A minibinder against a bacterial pyrophosphokinase

The starting design was a 77-residue minibinder with three helices, and it sat with its third helix laid against the target. That target was 2-amino-4-hydroxy-6-hydroxymethyldihydropteridine pyrophosphokinase from Pseudomonadota, an enzyme of folate biosynthesis. Every structure and outcome here was computed, and none was measured at the bench.

Target sequence: MTAAYVGLGANLDGPRRQVLAALEELAQLPRTQLTARSSLYRSAPLGHLEQPEFINAVARLETALEPEALWAALQAIERAHGRERTFRDAPRTLDLDLLLYGEARIASPALTVPHPRLHERAFVLLPLTEIDPQAQIPGYGRAHTLLGRCAGQVIERLSS

Starting binder sequence: MLTPRQRYLRRLKREFARARRRYDPVFADGPAAELEREYRAEVVQIEEARSVGEFERALWKIEEAIARALAAREAAQ

Structure prediction before any mutation:
Amino acid sequence: MTAAYVGLGANLDGPRRQVLAALEELAQLPRTQLTARSSLYRSAPLGHLEQPEFINAVARLETALEPEALWAALQAIERAHGRERTFRDAPRTLDLDLLLYGEARIASPALTVPHPRLHERAFVLLPLTEIDPQAQIPGYGRAHTLLGRCAGQVIERLSS
Amino acid sequence: MLTPRQRYLRRLKREFARARRRYDPVFADGPAAELEREYRAEVVQIEEARSVGEFERALWKIEEAIARALAAREAAQ
């Protein structure tokens, strides 16, 4: 079993509902247990009439799936959420990202883990440190320390 | 007149436009045609972004696509 961390993001068609539903689906994956999930977080909007709500969360899994198999399962969940394949005007619906897979550093055509910008983004670092205060980012150090460098990124924790 | 956050977003878009000199060639004439389509879709999302959040999410996807495309080029050697 390997500890893996999944980033969840949504901004269309009930984004909070979609993230919560995706968390339930992660718990149903074969050979996998959902062992922690963060609060929901919202990025600060600019103008209420023009912007959908951006919701982020992080989940911790214990999995026997290989990284590519886990990634494929995440993409299947995205498809099941009716992700629109619009090519012009529609915003995205649900995104799932494989953030960490144990201490692995993976660079392949199919998958990059950790994400190359993970160490710079509060919308993943804040929920990640909520559920694993001791998290280490391979190649970059402690997530808690890296989060301290994101002070200008406005994000708020939601109560539900 | 633009607000401070709108000016910041415009600066981010300009910096991204300059970075395309480095990004676009990663996808040229390579084995990563599907990744190129993903990249170009996210470039549109950056150009249409109306918030820093939209910009950052699209950039997040672009950086992943670049890393995967570079890996695909190395695998093809």

On that third helix, the binder's W60 nestled among the target's L99, H115, R117, L118, R121, F123 and V124 and hydrogen-bonded to D97. Around it, charged binder residues paired with the target's D95, D97, R117 and R121, while the far end of the helix lay along target residues S108 to T112. Each mutant was made from, and compared with, the best design so far, called the parent.

1. The first mutant changed R to D at position 5 and E to G at position 64. R5 had rested on the target's L46, and E64 had lain against H115, close to the acidic D97. Predicted binding was stronger, and the mutant became the parent. D5 hydrogen-bonded to the target's H48 and Q51, G64 made only glancing contact, and the binder's K61 gained salt bridges to the target's E78 and D95. Relief of charge repulsion near D97 may have helped, although neither mutation was tested alone.

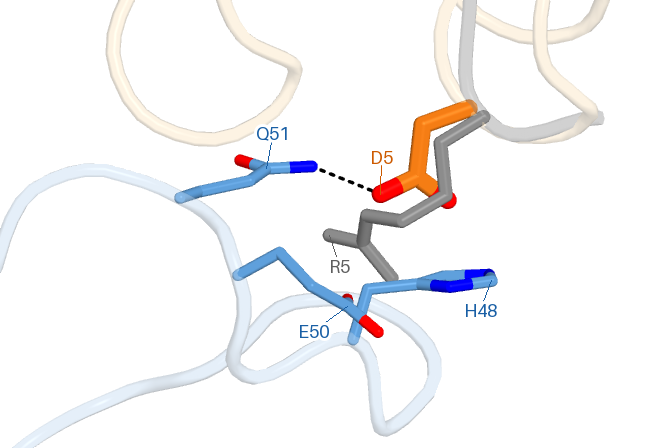
R to D at position 5 near H48, E50 and Q51, with the old binder laid onto the new pose (old side chain gray, new one orange, target residues blue). Here and below, any dashes link polar atoms that lie close in one sampled model; the description keeps to bonds found in a majority of the models.

2. Next came E to V at position 56, where the glutamate had formed a salt bridge with the target's R121. This was predicted to impair binding severely, and the parent stayed. The mutant could not be placed reliably on the target. Valine is uncharged and a poor helix former, so it probably suited neither the neighboring arginine nor its own helix.

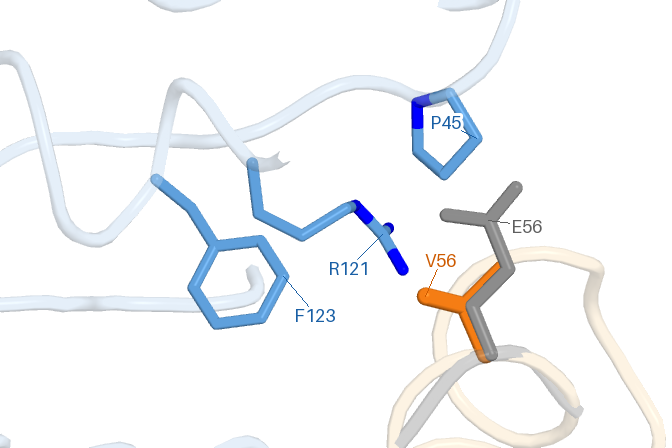
E to V at position 56, laid onto the parent's pose, with the target's P45, R121 and F123.

3. This mutant combined S to G at position 51 with R to H at position 57. S51, in a loop, had touched the target's Q51. R57 had contacted the target's N11 and F54 and paired with D95, but also lay near the positive R92. The calculation favored the pair, and both were kept. G51 only brushed the target, while H57 settled against its F54 and F123. A largely neutral ring plausibly suited those aromatics and avoided repulsion from R92, though the loop change may also have contributed.

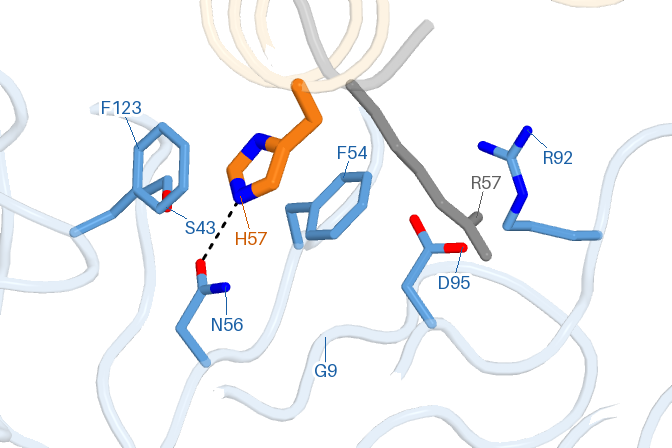
R to H at position 57, with the target's F54, N56, R92, D95 and F123.

4. Here H to R at position 57 came with A to E at position 67. H57 had leaned on the target's F54 and F123, and A67 on T112 and P116. Predicted binding was far weaker, so both mutations were dropped. No dependable pose emerged. Arginine at 57 had been compatible with earlier poses, which casts suspicion on the glutamate, a larger, charged group at a close contact.

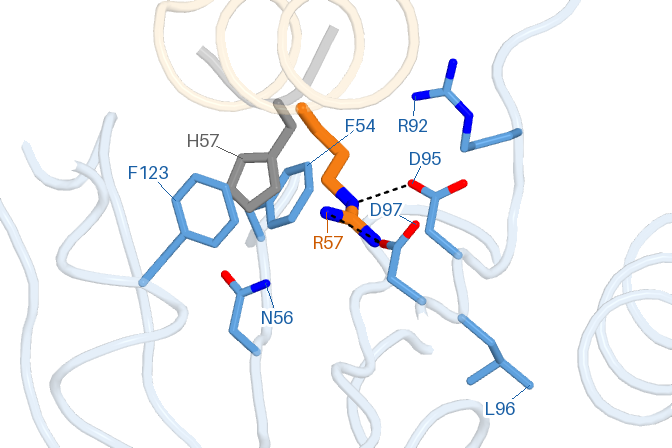
H to R at position 57, with the target's F54, R92, D95, D97 and F123.

5. The next mutation was R to W at position 68. The arginine had lain along the target's P109, A110 and L111, hydrogen-bonding to the backbone of the first two. The change was predicted to be strongly deleterious and was discarded. The binder's placement became uncertain, perhaps because a bulky, rigid ring could not reach that backbone as a flexible polar side chain had.

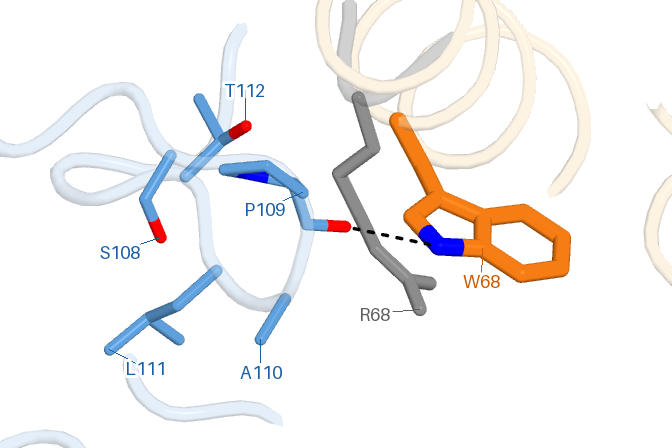
R to W at position 68, beside target residues S108 to T112.

6. One helical turn along, A to L at position 72 replaced an alanine that touched the target's P109. The calculation disfavored it, and alanine stayed. Leucine touched the same proline and found no other partner, so the contacts did not explain the loss.

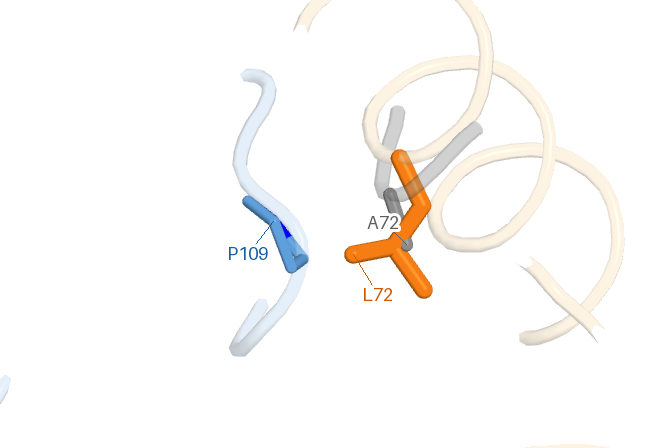
A to L at position 72, with the target's P109.

7. On the second helix, Q to L at position 45 altered a residue that only grazed the target's A90 and P91. This was predicted to improve binding and was carried forward. L45 itself merely skimmed the target's R92, but on the first helix the binder's D5 now met the target's V154, and its Y8 hydrogen-bonded to Q153. The benefit was probably indirect, perhaps a small shift in how the binder sat.

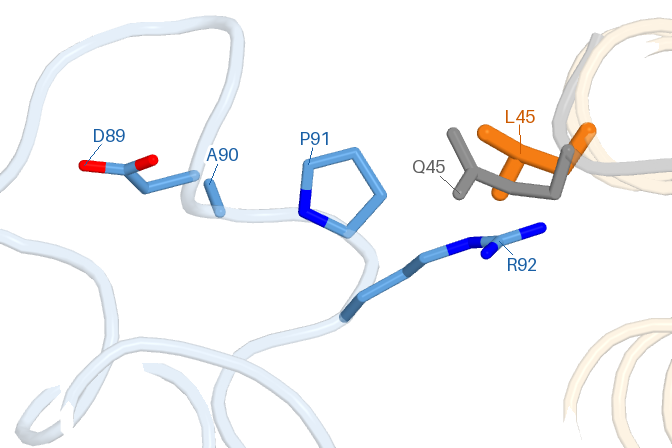
Q to L at position 45, near target residues D89 to R92.

8. Three mutations came together: E to N at position 48, K to N at position 61 and A to V at position 71. E48 had no lasting target contact, K61 had a salt bridge with the target's D97, and A71 touched its S108. Predicted binding was weaker, leaving the parent unchanged. N61 hydrogen-bonded to the target's D95, and V71 covered A107, S108 and P109. The binder's E56 regained its salt bridge with R121, but its D5 and Y8 lost their hold on V154 and Q153. That loss may have mattered, though no single mutation could be blamed.

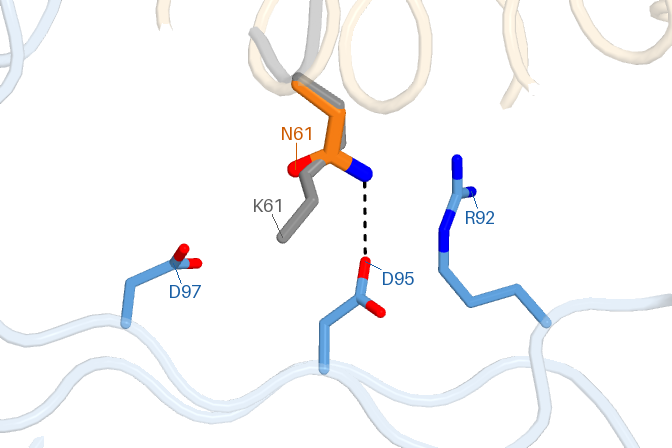
K to N at position 61, with the target's R92, D95 and D97.

9. This mutant carried L to F at position 12 and E to D at position 63. L12 had just reached the target's R121, and E63 had formed a salt bridge with R117. The pair was strongly disfavored by the calculation and set aside. D63 kept the salt bridge, F12 found no steady partner, and the binder's K61 picked up contact with the target's D95. The contacts with V154 and Q153 again disappeared, suggesting that the larger ring or the shorter acid had displaced the first helix.

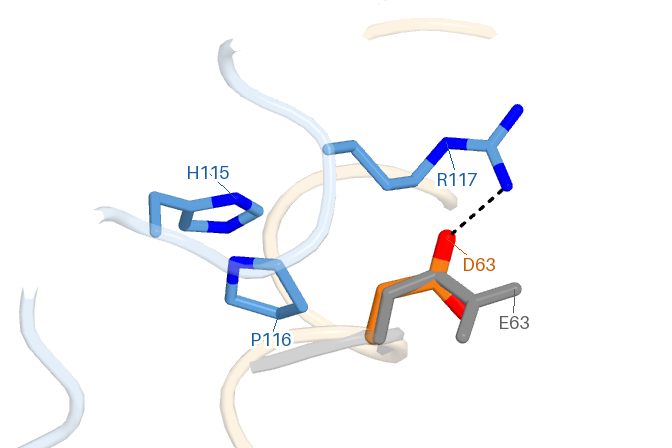
E to D at position 63, with the target's H115, P116 and R117.

10. Then came H to I at position 57 and R to Y at position 68. H57 had rested on the target's F54, and R68 had held the backbone of P109 and A110. Together they were predicted to impair binding greatly, and neither was kept. There was no trustworthy pose to inspect. An aromatic at 68 echoed mutant 5, but losing the histidine ring could also have been costly.

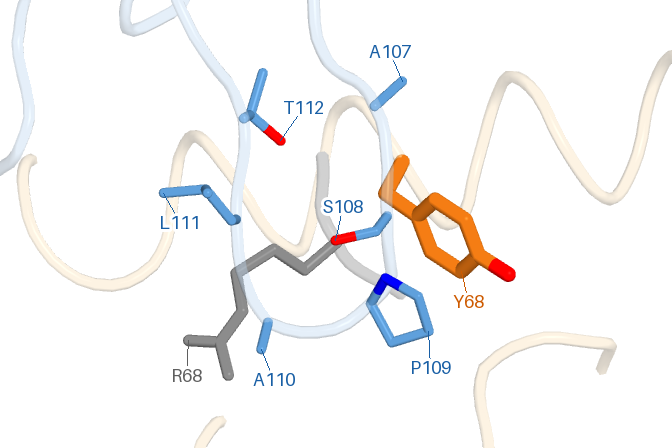
R to Y at position 68, beside target residues A107 to T112.

11. The next mutant joined K to N at position 61, R to Q at position 68 and A to V at position 71. The old residues had contacted, respectively, the target's D97, the stretch from P109 to L111, and S108. The combination was predicted to be beneficial and became the parent. Q68 preserved the backbone hydrogen bonds to P109 and A110, while N61 and V71 repeated their contacts from mutant 8. The binder's V52 and E54 also gained contacts with the target's L46 and F54. Since mutant 8 had the same parent, the difference lay in adding Q68, retaining E48, or both.

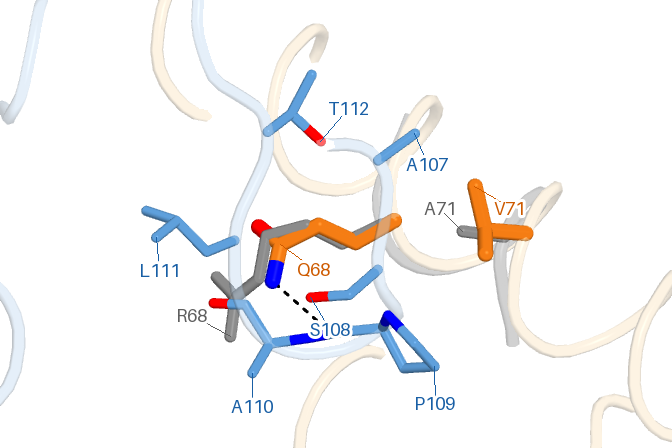
R to Q at position 68 and A to V at position 71, with target residues A107 to T112.

12. Here the mutations were L to F at position 9, E to K at position 63 and Q to Y at position 68. L9 had touched the target's L46, E63 had paired with R117, and Q68 had bonded to the backbone of P109 and A110. Predicted binding was much weaker, and the parent stood. The calculation settled on no clear pose. A lysine facing R117 and another aromatic at 68 were both plausible causes, and the effect of F9 could not be separated from theirs.

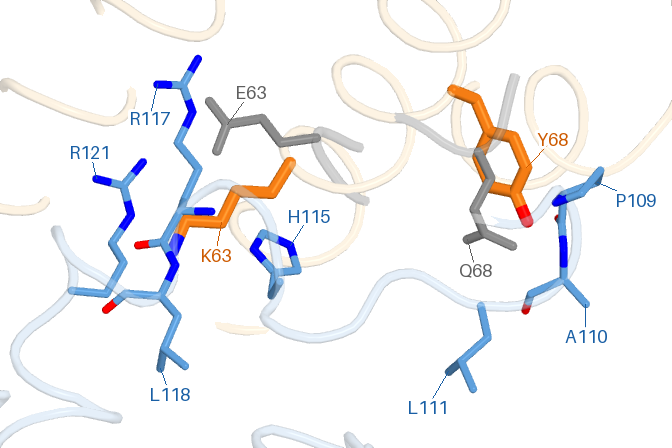
Q to Y at position 68 and E to K at position 63, laid onto the parent's pose, with the target's P109, A110, H115 and R117.

13. This mutant changed G to W at position 51 and W to L at position 60. G51 had lightly touched the target's L46, whereas W60 had filled the pocket around L99, F123 and V124, hydrogen-bonding to D97 and H115. The calculation heavily disfavored the pair, which was dropped. No reliable complex was modelled. Leucine probably left the pocket underfilled and could offer no side-chain hydrogen bond, though a tryptophan in the loop may have added strain.

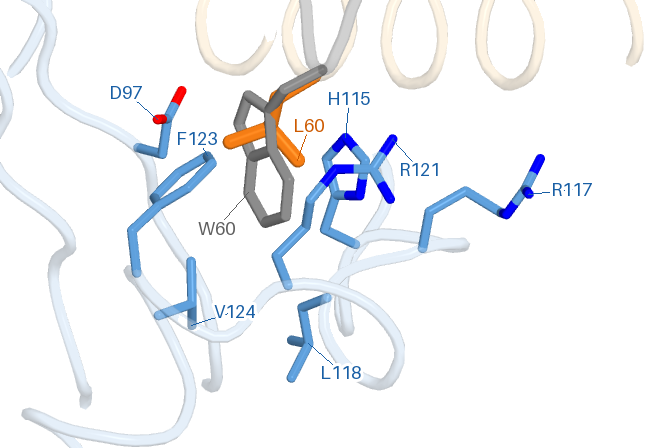
W to L at position 60, with the target's D97, H115, L118, F123 and V124.

14. Next were L to F at position 35 and A to M at position 67. L35 had grazed the target's P109, and A67 had sat against T112 and P116. These were predicted to impair binding and were not retained. F35 now pressed on P109, and M67 kept the alanine's partners, but the binder's E56 lost contact with the target's R121. The extra bulk may have nudged the third helix out of position.

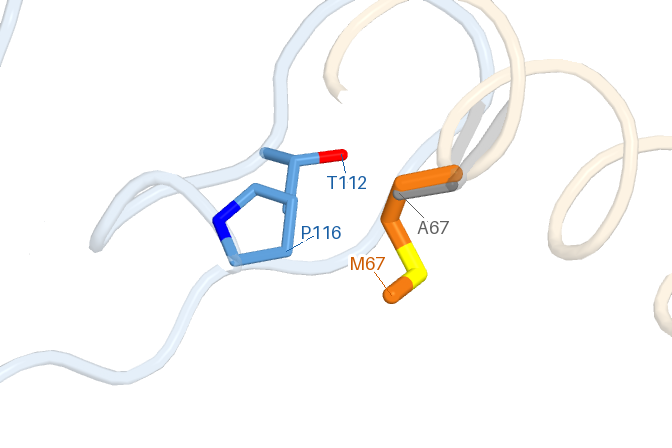
A to M at position 67, with the target's T112 and P116.

15. On the first helix, E to W at position 15 replaced a glutamate that formed a salt bridge with the target's R121. The mutation was predicted to be highly deleterious, so glutamate remained. W15 made no stable target contact, and the binder's D5 and Y8 parted from the target's V154 and Q153. The salt bridge had probably helped to hold this helix in place.

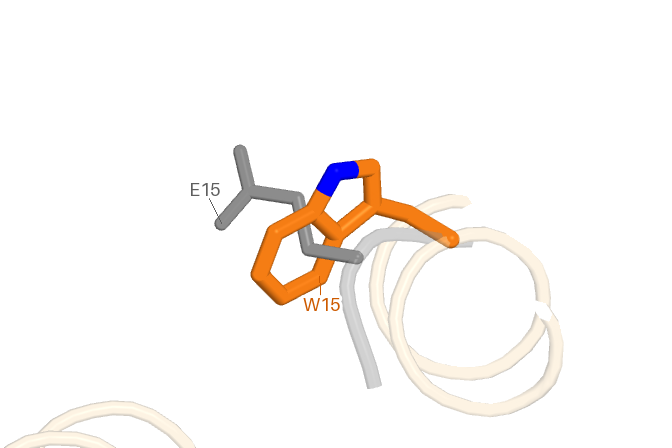
E to W at position 15, with the old binder laid onto the new pose and no target residue near enough to draw.

16. This mutant paired R to Q at position 50 with A to R at position 67. R50 had lain on the target's Q51 and P52, and A67 on T112 and P116. Predicted binding was far weaker, and neither mutation was kept. Q50 only brushed the target's L46 and Q51, R67 retained the alanine's contacts, and the binder's E54 lost a hydrogen bond to the target's N11. Looser loop packing, crowding at 67, or both could have been responsible.

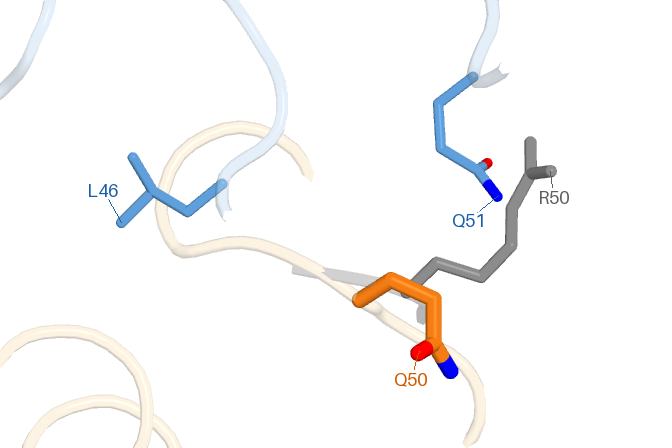
R to Q at position 50 near the target's L46 and Q51, with the old binder laid onto the new pose.

The best design overall was mutant 11, with a confidently modelled interface and predicted binding far stronger than at the start. It differed from the starting binder in carrying D5, L45, G51, H57, N61, G64, Q68 and V71.

Final binder sequence: MLTPDQRYLRRLKREFARARRRYDPVFADGPAAELEREYRAEVVLIEEARGVGEFEHALWNIEGAIAQALVAREAAQ

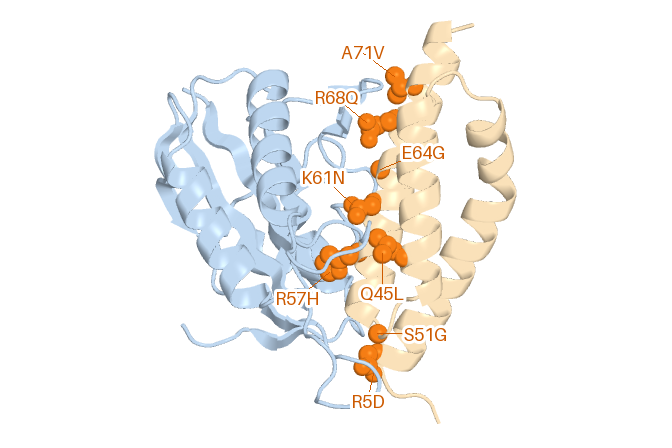
The final complex, with the target pale blue, the binder pale orange and the side chains that differ from the start as orange spheres.

What, then, did this target want? The predictions favored an interface carried by the third helix, with tryptophan at position 60 in the pocket and histidine at 57 against the target's F54 and F123. They favored glutamates at 15, 56 and 63 facing the target's R121 and R117, and a flexible hydrogen-bond donor at 68 for the backbone of P109 and A110. Alanines suited 67 and 72. Asparagine at 61, valine at 71 and removal of the acid at 64 were favored only as parts of combinations, whereas leucine at 45 was favored on its own.

The clearest things to avoid, each disfavored as a single mutation, were valine at 56, tryptophan at 15 or 68, and leucine at 72. Combined mutations argued less directly against enlarging 67, shrinking 60 or reversing the charge at 63. Finally, the predictions favored keeping the first helix seated on the target's Q153 and V154, since every mutant seen to lose those contacts was disfavored.